The target is the anaerobic ribonucleoside-triphosphate reductase activating protein from Epilithonimonas vandammei.

Target sequence: MLNPETFEKLLLKYSETITCVIFMGGEWSCLELLILINIVKEFSLKVALYTGLNEKQIQRKYPELLNILDFIKTGKWISSLGGLDKLKTNQILKDLRSGEILNKYFLH

Starting antibody Fv, with heavy chain (HC) and light chain (LC) each numbered sequentially: VH: QVQLVQSGAEVKKPGSSVKVSCKASGGTLSNYMVSWVRQAPGQGLEWMGGIFPRSESTNYAQKFQGRVTITADESSAYMELSSLRSEDTAVYYCATNPRRKYGGAFPYWGQGTLVTVSS VL: DIQMTQSPSTLSASVGDRVTITCRASQNIQRRVAWYQQKPGKAPNLLIYKGDQLHTGVPSRFSGSGSGTEFTLTISSLQPDDLATYYCQQAVYPYTFGQGTKVEVK

Co-folded model of the target and the binder:
Amino acid sequence: MLNPETFEKLLLKYSETITCVIFMGGEWSCLELLILINIVKEFSLKVALYTGLNEKQIQRKYPELLNILDFIKTGKWISSLGGLDKLKTNQILKDLRSGEILNKYFLH
Amino acid sequence: QVQLVQSGAEVKKPGSSVKVSCKASGGTLSNYMVSWVRQAPGQGLEWMGGIFPRSESTNYAQKFQGRVTITADESSAYMELSSLRSEDTAVYYCATNPRRKYGGAFPYWGQGTLVTVSS
Amino acid sequence: DIQMTQSPSTLSASVGDRVTITCRASQNIQRRVAWYQQKPGKAPNLLIYKGDQLHTGVPSRFSGSGSGTEFTLTISSLQPDDLATYYCQQAVYPYTFGQGTKVEVK
Repeated sequence: MLNPETFEKLLLKYSETITCVIFMGGEWSCLELLILINIVKEFSLKVALYTGLNEKQIQRKYPELLNILDFIKTGKWISSLGGLDKLKTNQILKDLRSGEILNKYFLH
Repeated sequence: QVQLVQSGAEVKKPGSSVKVSCKASGGTLSNYMVSWVRQAPGQGLEWMGGIFPRSESTNYAQKFQGRVTITADESSAYMELSSLRSEDTAVYYCATNPRRKYGGAFPYWGQGTLVTVSS
Repeated sequence: DIQMTQSPSTLSASVGDRVTITCRASQNIQRRVAWYQQKPGKAPNLLIYKGDQLHTGVPSRFSGSGSGTEFTLTISSLQPDDLATYYCQQAVYPYTFGQGTKVEVK
């Protein structure tokens, strides 16, 4: 798991040029992830989680993540269904503050 | 260094709402996390919720979810508590953390606002 | 939510005594703990942040220690000005405070 002090140093370098930090997995070490998310928020940045779990699994296992994340992408990668740019995808990107499903912004 | 000045004391009836303001002097709130903490007479400190003004993200303690709304502009933050009960009688503090240094701790506090809910 | 259990609730000590106040977190919060002093009628004052960092202007007789789930605020030599209620706070959202420790002089 990424060391909080090392993570802070990385954010100090980039905090004025980025707007969002995306975590790819890590919910299995939920409290360690929450500490890193707290650090992101303290830099006044938005935070997202990409997970292979579905939203029901996250709500049941890690409800505290839904309370602090700005965005979540759920659904495991299934190559035959593709990603957010495909209508048939099993993946969902959600704005957790508004409840809006954002997949529509990836279709062209 | 930011100084926080809160609005004056209020007396409210049960069932009404109160909105407390917290103004930064000598700076803006855009680079701060702003929280609201209350303290009932003779009781401890209770975090109600907070806002990260730059990202406009809000979080509320579960106890207050649905009754509290926290907002901010460049120089001020506001906390509105609805459906007031006598148990909401307390001093309400705003508190801020400059970005990143304090690890979620609050070096700056307003003077507090007494809200009395009388039946 | 992460609970902070603070002990003792009340502490009596003489001027010059070493005073120790403890907080236990219900989950591992690493060093995300702050300590506050509050005098009657006043807002809390930050003493310690990130577990062991002394806030600017706080006398050096105050120190913090601990990591994980057990945290300690120490006053190395109690002074009359230290009569107050002390609170710990955990800083992993949602924030919570310990119930407080009132320090009295006997």

All structures and outcomes here are computed predictions, with no experiment behind them.

## Candidate 1: HC 52

Mutating F to R at HC position 52 ranks far below the starting design, our first reference. In CDR-H2, F52 rests against target K41, whereas the mutant cannot be placed reliably. A positive charge beside that lysine is probably unwelcome.

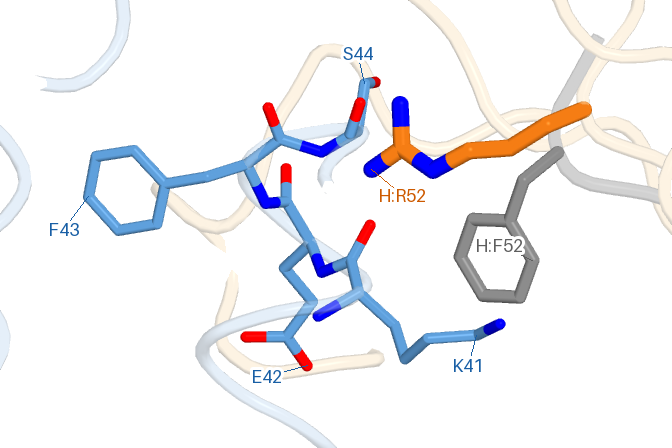
F (gray) to R (orange) at HC position 52, overlaid on the reference pose, with target K41 to S44 in blue. These views use one predicted model apiece and draw its polar contacts as dashes; the discussion ignores those that don't recur across predictions.

## Candidate 2: HC 30

S to G at HC position 30 leaves the ranking essentially unchanged. This CDR-H1 serine only grazes target S44, and glycine makes no lasting contact, so little seems to be at stake. The reference keeps its serine.

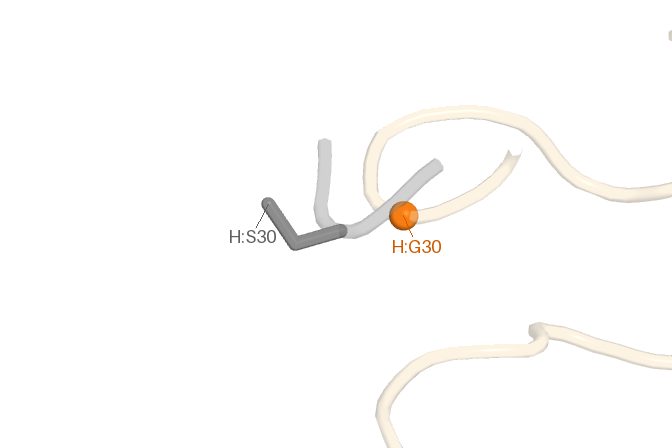
S to G at HC position 30, with no target residue near enough to draw.

## Candidate 3: LC 32

With R to L at LC position 32, the design underperforms in silico. R32, in CDR-L1, lies against target I35 and forms a salt bridge with target E42. Leucine might suit the former but cannot pair with the latter, and its placement is uncertain.

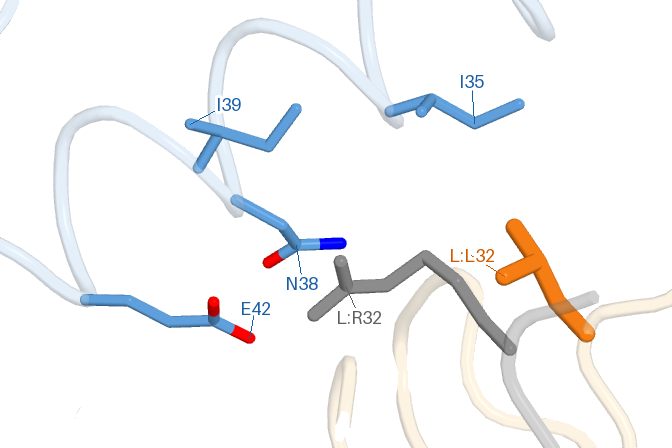
R to L at LC position 32, near target I35, N38, I39 and E42.

## Candidate 4: LC 32

R to F at LC position 32 is predicted to bind worse than the reference. No dependable pose emerges, and a larger hydrophobic surface apparently cannot replace arginine's combination of reach and charge beside target I35 and E42.

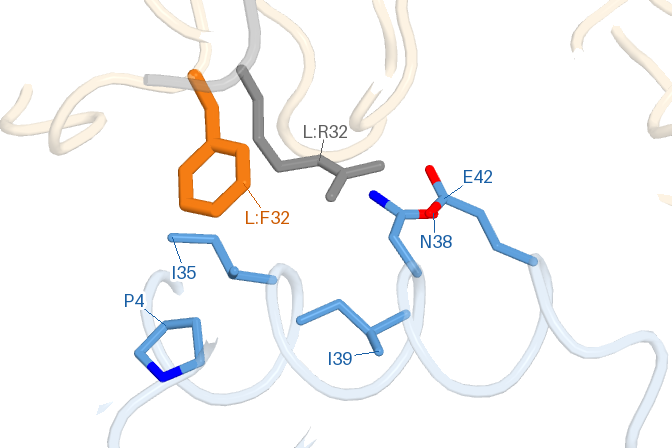
R to F at LC position 32, near target P4, I35 and E42.

## Candidate 5: LC 32, 91 and 95

This candidate combines R to K at position 32, A to N at position 91 and Y to W at position 95, all in the LC, and ranks far lower. In the reference, CDR-L3 residues A91 and Y95 lightly touch target N38, and Y95 also brushes target E42. Lysine preserves the charge that pairs with E42, but the other mutations add bulk. Crowding is possible, though the unresolved pose identifies no culprit.

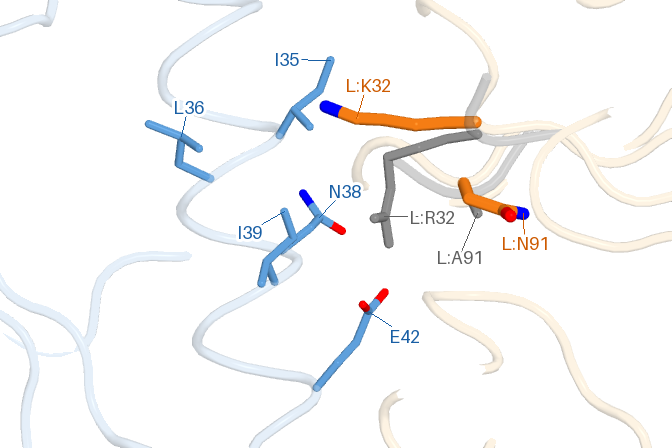
R to K at LC position 32 and A to N at LC position 91, overlaid on the reference pose near target I35, N38 and E42.

## Candidate 6: HC 100

Predicted binding is much worse after R to L at HC position 100. This CDR-H3 arginine leans on target L12 and F43 while its backbone hydrogen-bonds to that of target E42. Leucine looks compatible with such hydrophobic neighbors, yet yields no trustworthy pose. The contacts do not explain so large a loss.

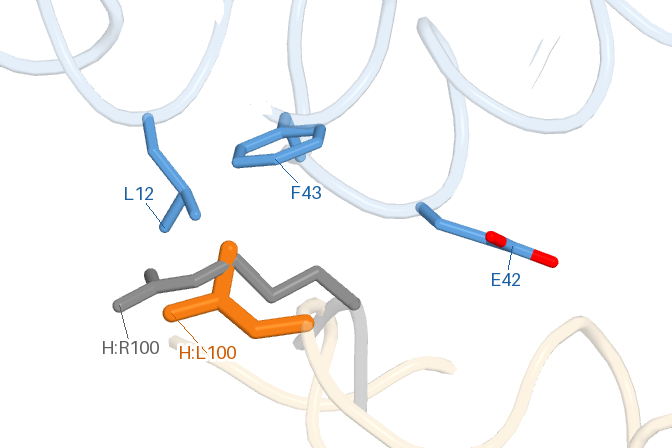
R to L at HC position 100, beside target L12, E42 and F43.

## Candidate 7: LC 93

Y to G at LC position 93 underperforms badly in silico. The CDR-L3 tyrosine sits against target I68, and its backbone hydrogen-bonds to target N38. Glycine removes the ring and may loosen that backbone, which would fit the mutant's poorly defined pose.

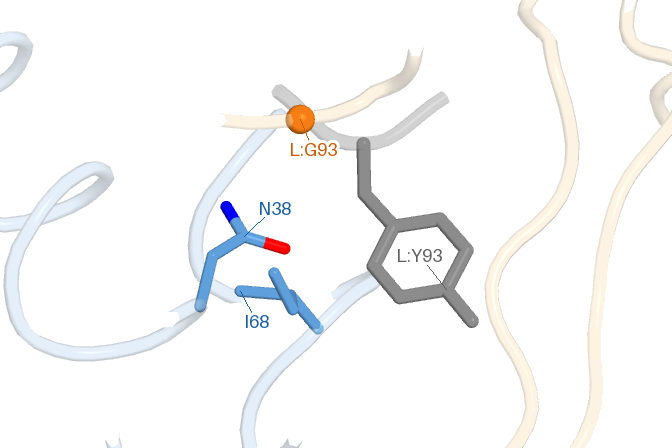
Y to G at LC position 93, beside target N38 and I68.

## Candidate 8: HC 56 and 100, LC 30

Together, E to D at HC position 56, R to S at HC position 100 and Q to Y at LC position 30 rank about level with the reference. Where HC E56 only skimmed target R97, D56 makes a salt bridge and a backbone hydrogen bond. LC Y30 keeps the contact with target I35 and adds P4. HC S100 retains target F43 but loses L12 and the backbone bond to E42. Gains and losses may cancel, and the set is not adopted.

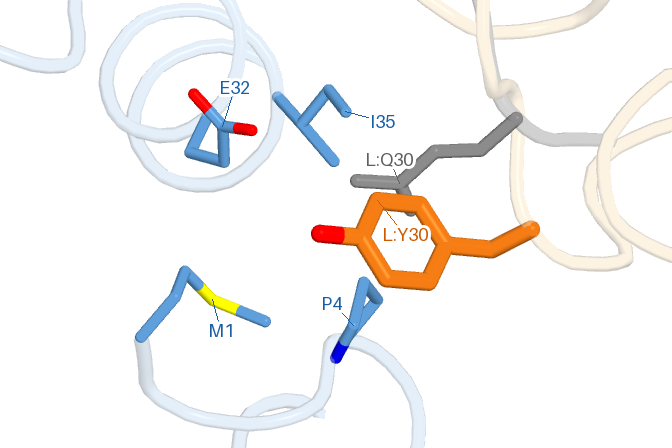
Q to Y at LC position 30, near target M1, P4, E32 and I35.

## Candidate 9: HC 54 and 104

Pairing R to T at position 54 with G to R at position 104, both in the HC, ranks far lower. R54 forms a salt bridge with target E16 and touches S44, while the G104 backbone hydrogen-bonds to target E42. Threonine cannot make that bridge, and arginine may fit poorly at 104. Without a reliable pose, either could be responsible.

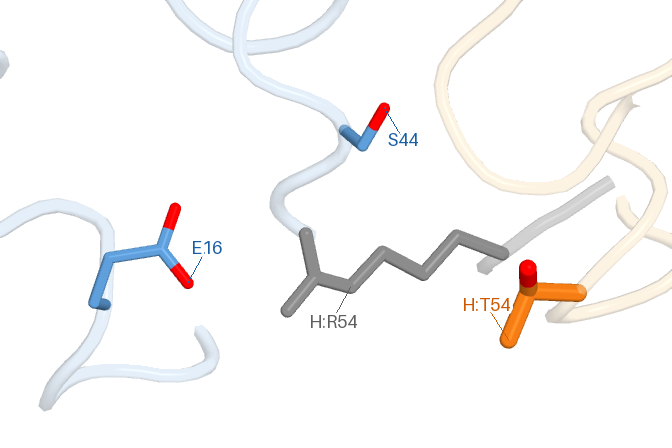
R to T at HC position 54, overlaid on the reference pose near target E16 and S44.

## Candidate 10: HC 104, LC 91

G to F at HC position 104, with A to L at LC position 91, outperforms the reference in silico. HC F104 trades glycine's backbone hydrogen bond to target E42 for packing against N38 and E42, a helical turn apart. LC L91, like alanine, only grazes target N38. Elsewhere, HC Y32 gains contact with target E42, and HC R99 loses its salt bridge to target E16. The ring's coverage of the helix is a plausible benefit, but neither mutation is tested alone. Both enter the new reference.

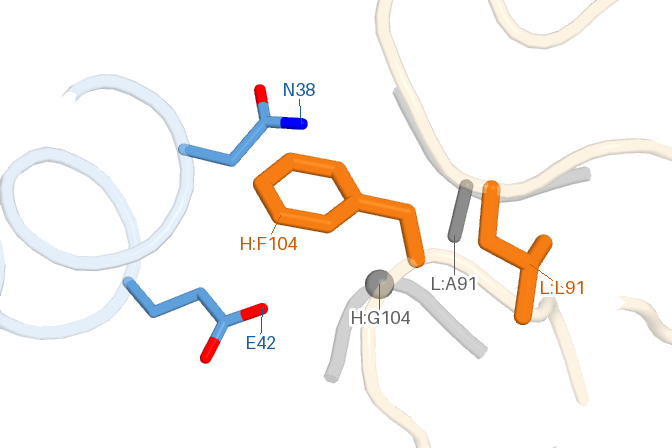
G to F at HC position 104 and A to L at LC position 91, beside target N38 and E42.

## Candidate 11: HC 52, LC 28

The combination of F to Y at HC position 52 and N to V at LC position 28 is predicted to bind much worse. HC F52 contacts target K41, LC N28 just reaches target L31, and neither replacement can be placed with confidence. The added hydroxyl may be hard to accommodate, though the valine could also matter.

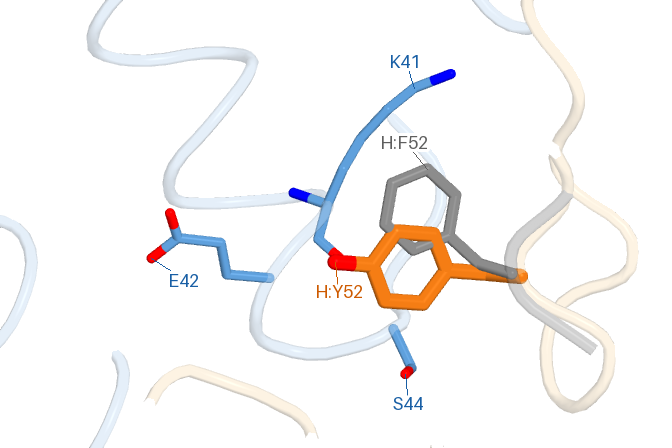
F to Y at HC position 52, near target K41, E42 and S44.

## Candidate 12: HC 100, LC 95

With R to K at HC position 100 and Y to R at LC position 95, the design ranks far lower. In the current reference, HC R100 lies along target E42 and F43, and LC Y95 hydrogen-bonds to target N38. The new pose is uncertain. Keeping a positive charge at HC 100 does not protect this pair, and losing the tyrosine may contribute.

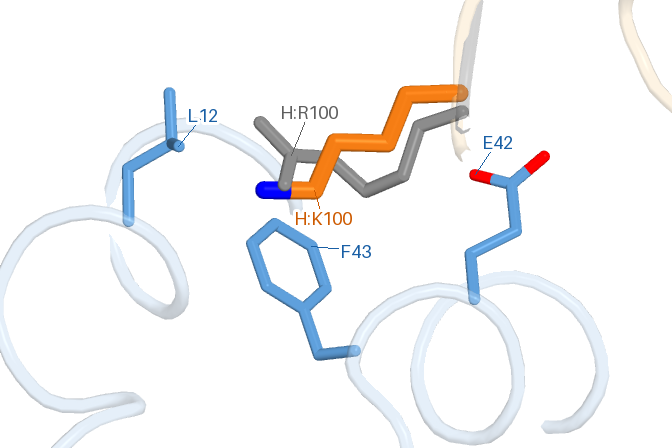
R to K at HC position 100, beside target L12, E42 and F43.

## Candidate 13: HC 52

On its own, F to I at HC position 52 is predicted to bind better. Isoleucine keeps the contact with target K41 and adds S44. HC F104 now reaches target K41 too, and LC Q27 meets target L31, although backbone hydrogen bonds from HC S55 and T58 disappear. A compact, branched hydrophobe seems to fit here better than a ring or a charge. This becomes the reference.

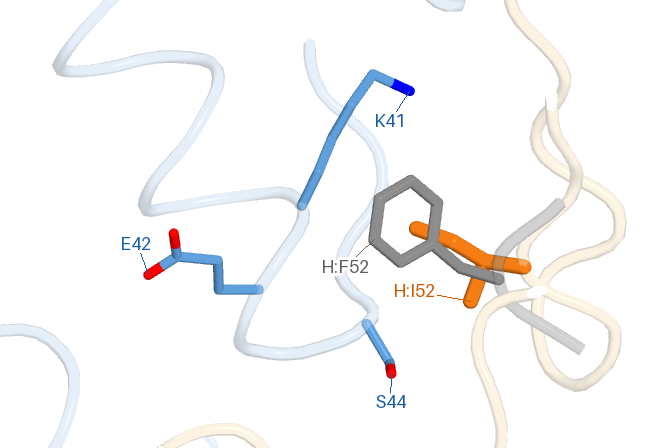
F to I at HC position 52, near target K41, E42 and S44.

## Candidate 14: HC 102

Y to R at HC position 102 underperforms by a wide margin in silico. Neither residue holds a steady contact with the target, so the effect is probably indirect, through the shape of CDR-H3. HC R99 gains contacts with target E16 and F43, but HC R100 loses its salt bridge to target E8 and its packing against E42, and HC F104 leaves target N38.

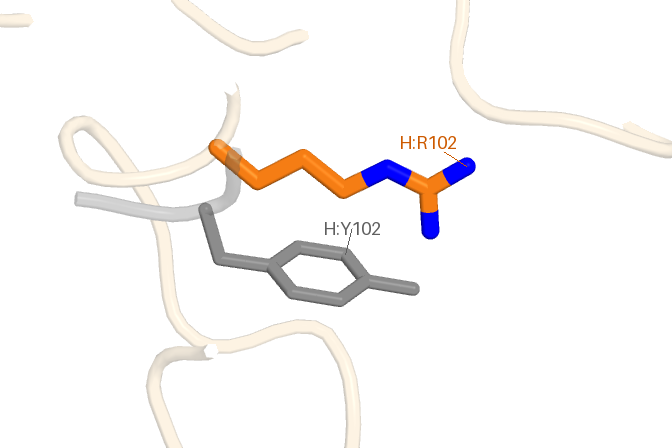
Y to R at HC position 102, with no target residue near enough to draw.

## Candidate 15: HC 102 and 103, LC 30

Combining Y to R at HC position 102, G to D at HC position 103 and Q to Y at LC position 30 ranks far below the reference. HC R102 now forms salt bridges with target E8 and E42, while HC D103 loses glycine's faint contact with E42. LC Y30 presses against target P4 and E5, where glutamine only brushed P4 and I35. However, the pose shifts, taking HC I52 off target K41 and S44. The new bridges apparently fail to repay that displacement.

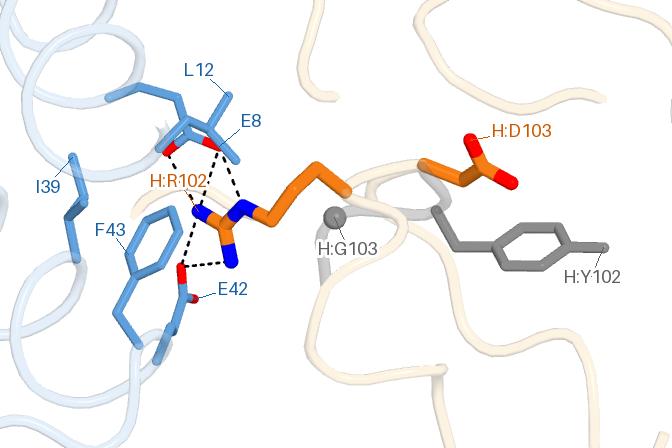
Y to R at HC position 102 and G to D at HC position 103, with the reference overlaid on the new pose near target E8, E42 and F43.

## Candidate 16: LC 32

R to S at LC position 32 ranks lower. In this reference, arginine rests against target I35 without its earlier salt bridge. Serine makes no lasting contact, and LC Q27 loses target L31. This suggests that arginine offers more than a charge pair with target E42.

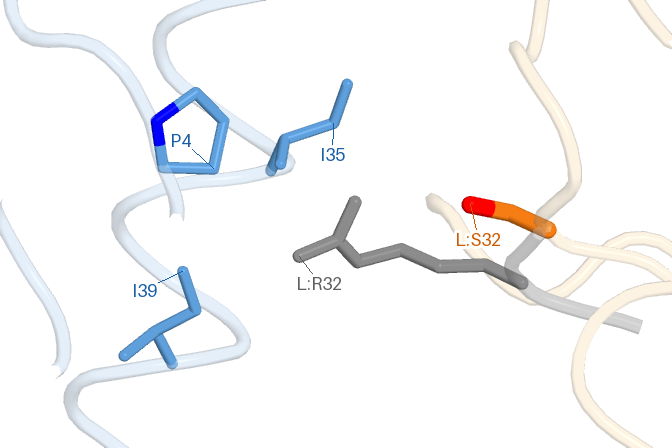
R to S at LC position 32, near target P4, I35 and I39.

## Candidate 17: HC 28 and 56, LC 92

T to S at HC position 28, E to D at HC position 56 and V to I at LC position 92 together outperform the reference in silico. HC 28 has no stable target contact either way. HC D56 gives up a backbone hydrogen bond to target R97 and only grazes K46. LC I92 keeps valine's contacts with target L34 and I35, perhaps covering that hydrophobic patch more fully.

Elsewhere, HC N59 gains a hydrogen bond to target K41 and HC R99 regains its salt bridge to target E16, while HC R100 loses its bridge to target E8. No single mutation can take the credit, and all three are kept.

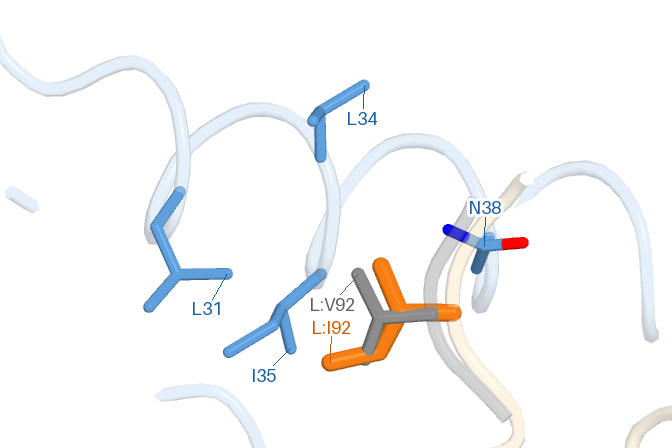
V to I at LC position 92, beside target L31, L34, I35 and N38.

## The final design

Candidate 17 is the best overall, ranking far above the start with a moderately confident predicted interface. It carries HC S28, I52, D56 and F104, plus LC L91 and I92.

Final sequence: VH: QVQLVQSGAEVKKPGSSVKVSCKASGGSLSNYMVSWVRQAPGQGLEWMGGIIPRSDSTNYAQKFQGRVTITADESSAYMELSSLRSEDTAVYYCATNPRRKYGFAFPYWGQGTLVTVSS VL: DIQMTQSPSTLSASVGDRVTITCRASQNIQRRVAWYQQKPGKAPNLLIYKGDQLHTGVPSRFSGSGSGTEFTLTISSLQPDDLATYYCQQLIYPYTFGQGTKVEVK

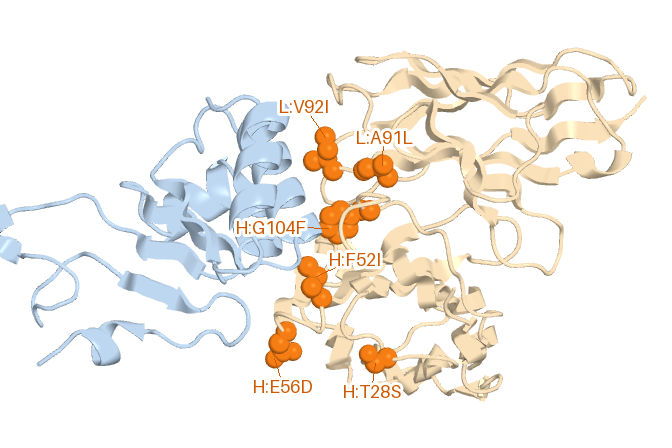
The final complex, with the target in pale blue, the binder in pale orange and mutated side chains as orange spheres.

## What this target wants

The predictions favor hydrophobic side chains along the target surface from L34 to S44: a branched residue at LC 92 against L34 and I35, a ring at HC 104 across N38, K41 and E42, and isoleucine at HC 52 against K41 and S44. Only the last is supported by a mutation made alone.

Around them, the favored design keeps its polar partners. HC R54 and R99 pair with target E16, HC S57 and N59 hydrogen-bond to target K41, and LC Y93 and Y95 engage target N38. Arginine is the preferred residue at LC 32, although it is not among the final contacts, and the safest at HC 100, beside target E42 and F43.

The predictions disfavor arginine at HC 52 or 102, leucine at HC 100 and glycine at LC 93. They also argue against gaining salt bridges at the cost of moving CDR-H2 from its seat on target K41 and S44.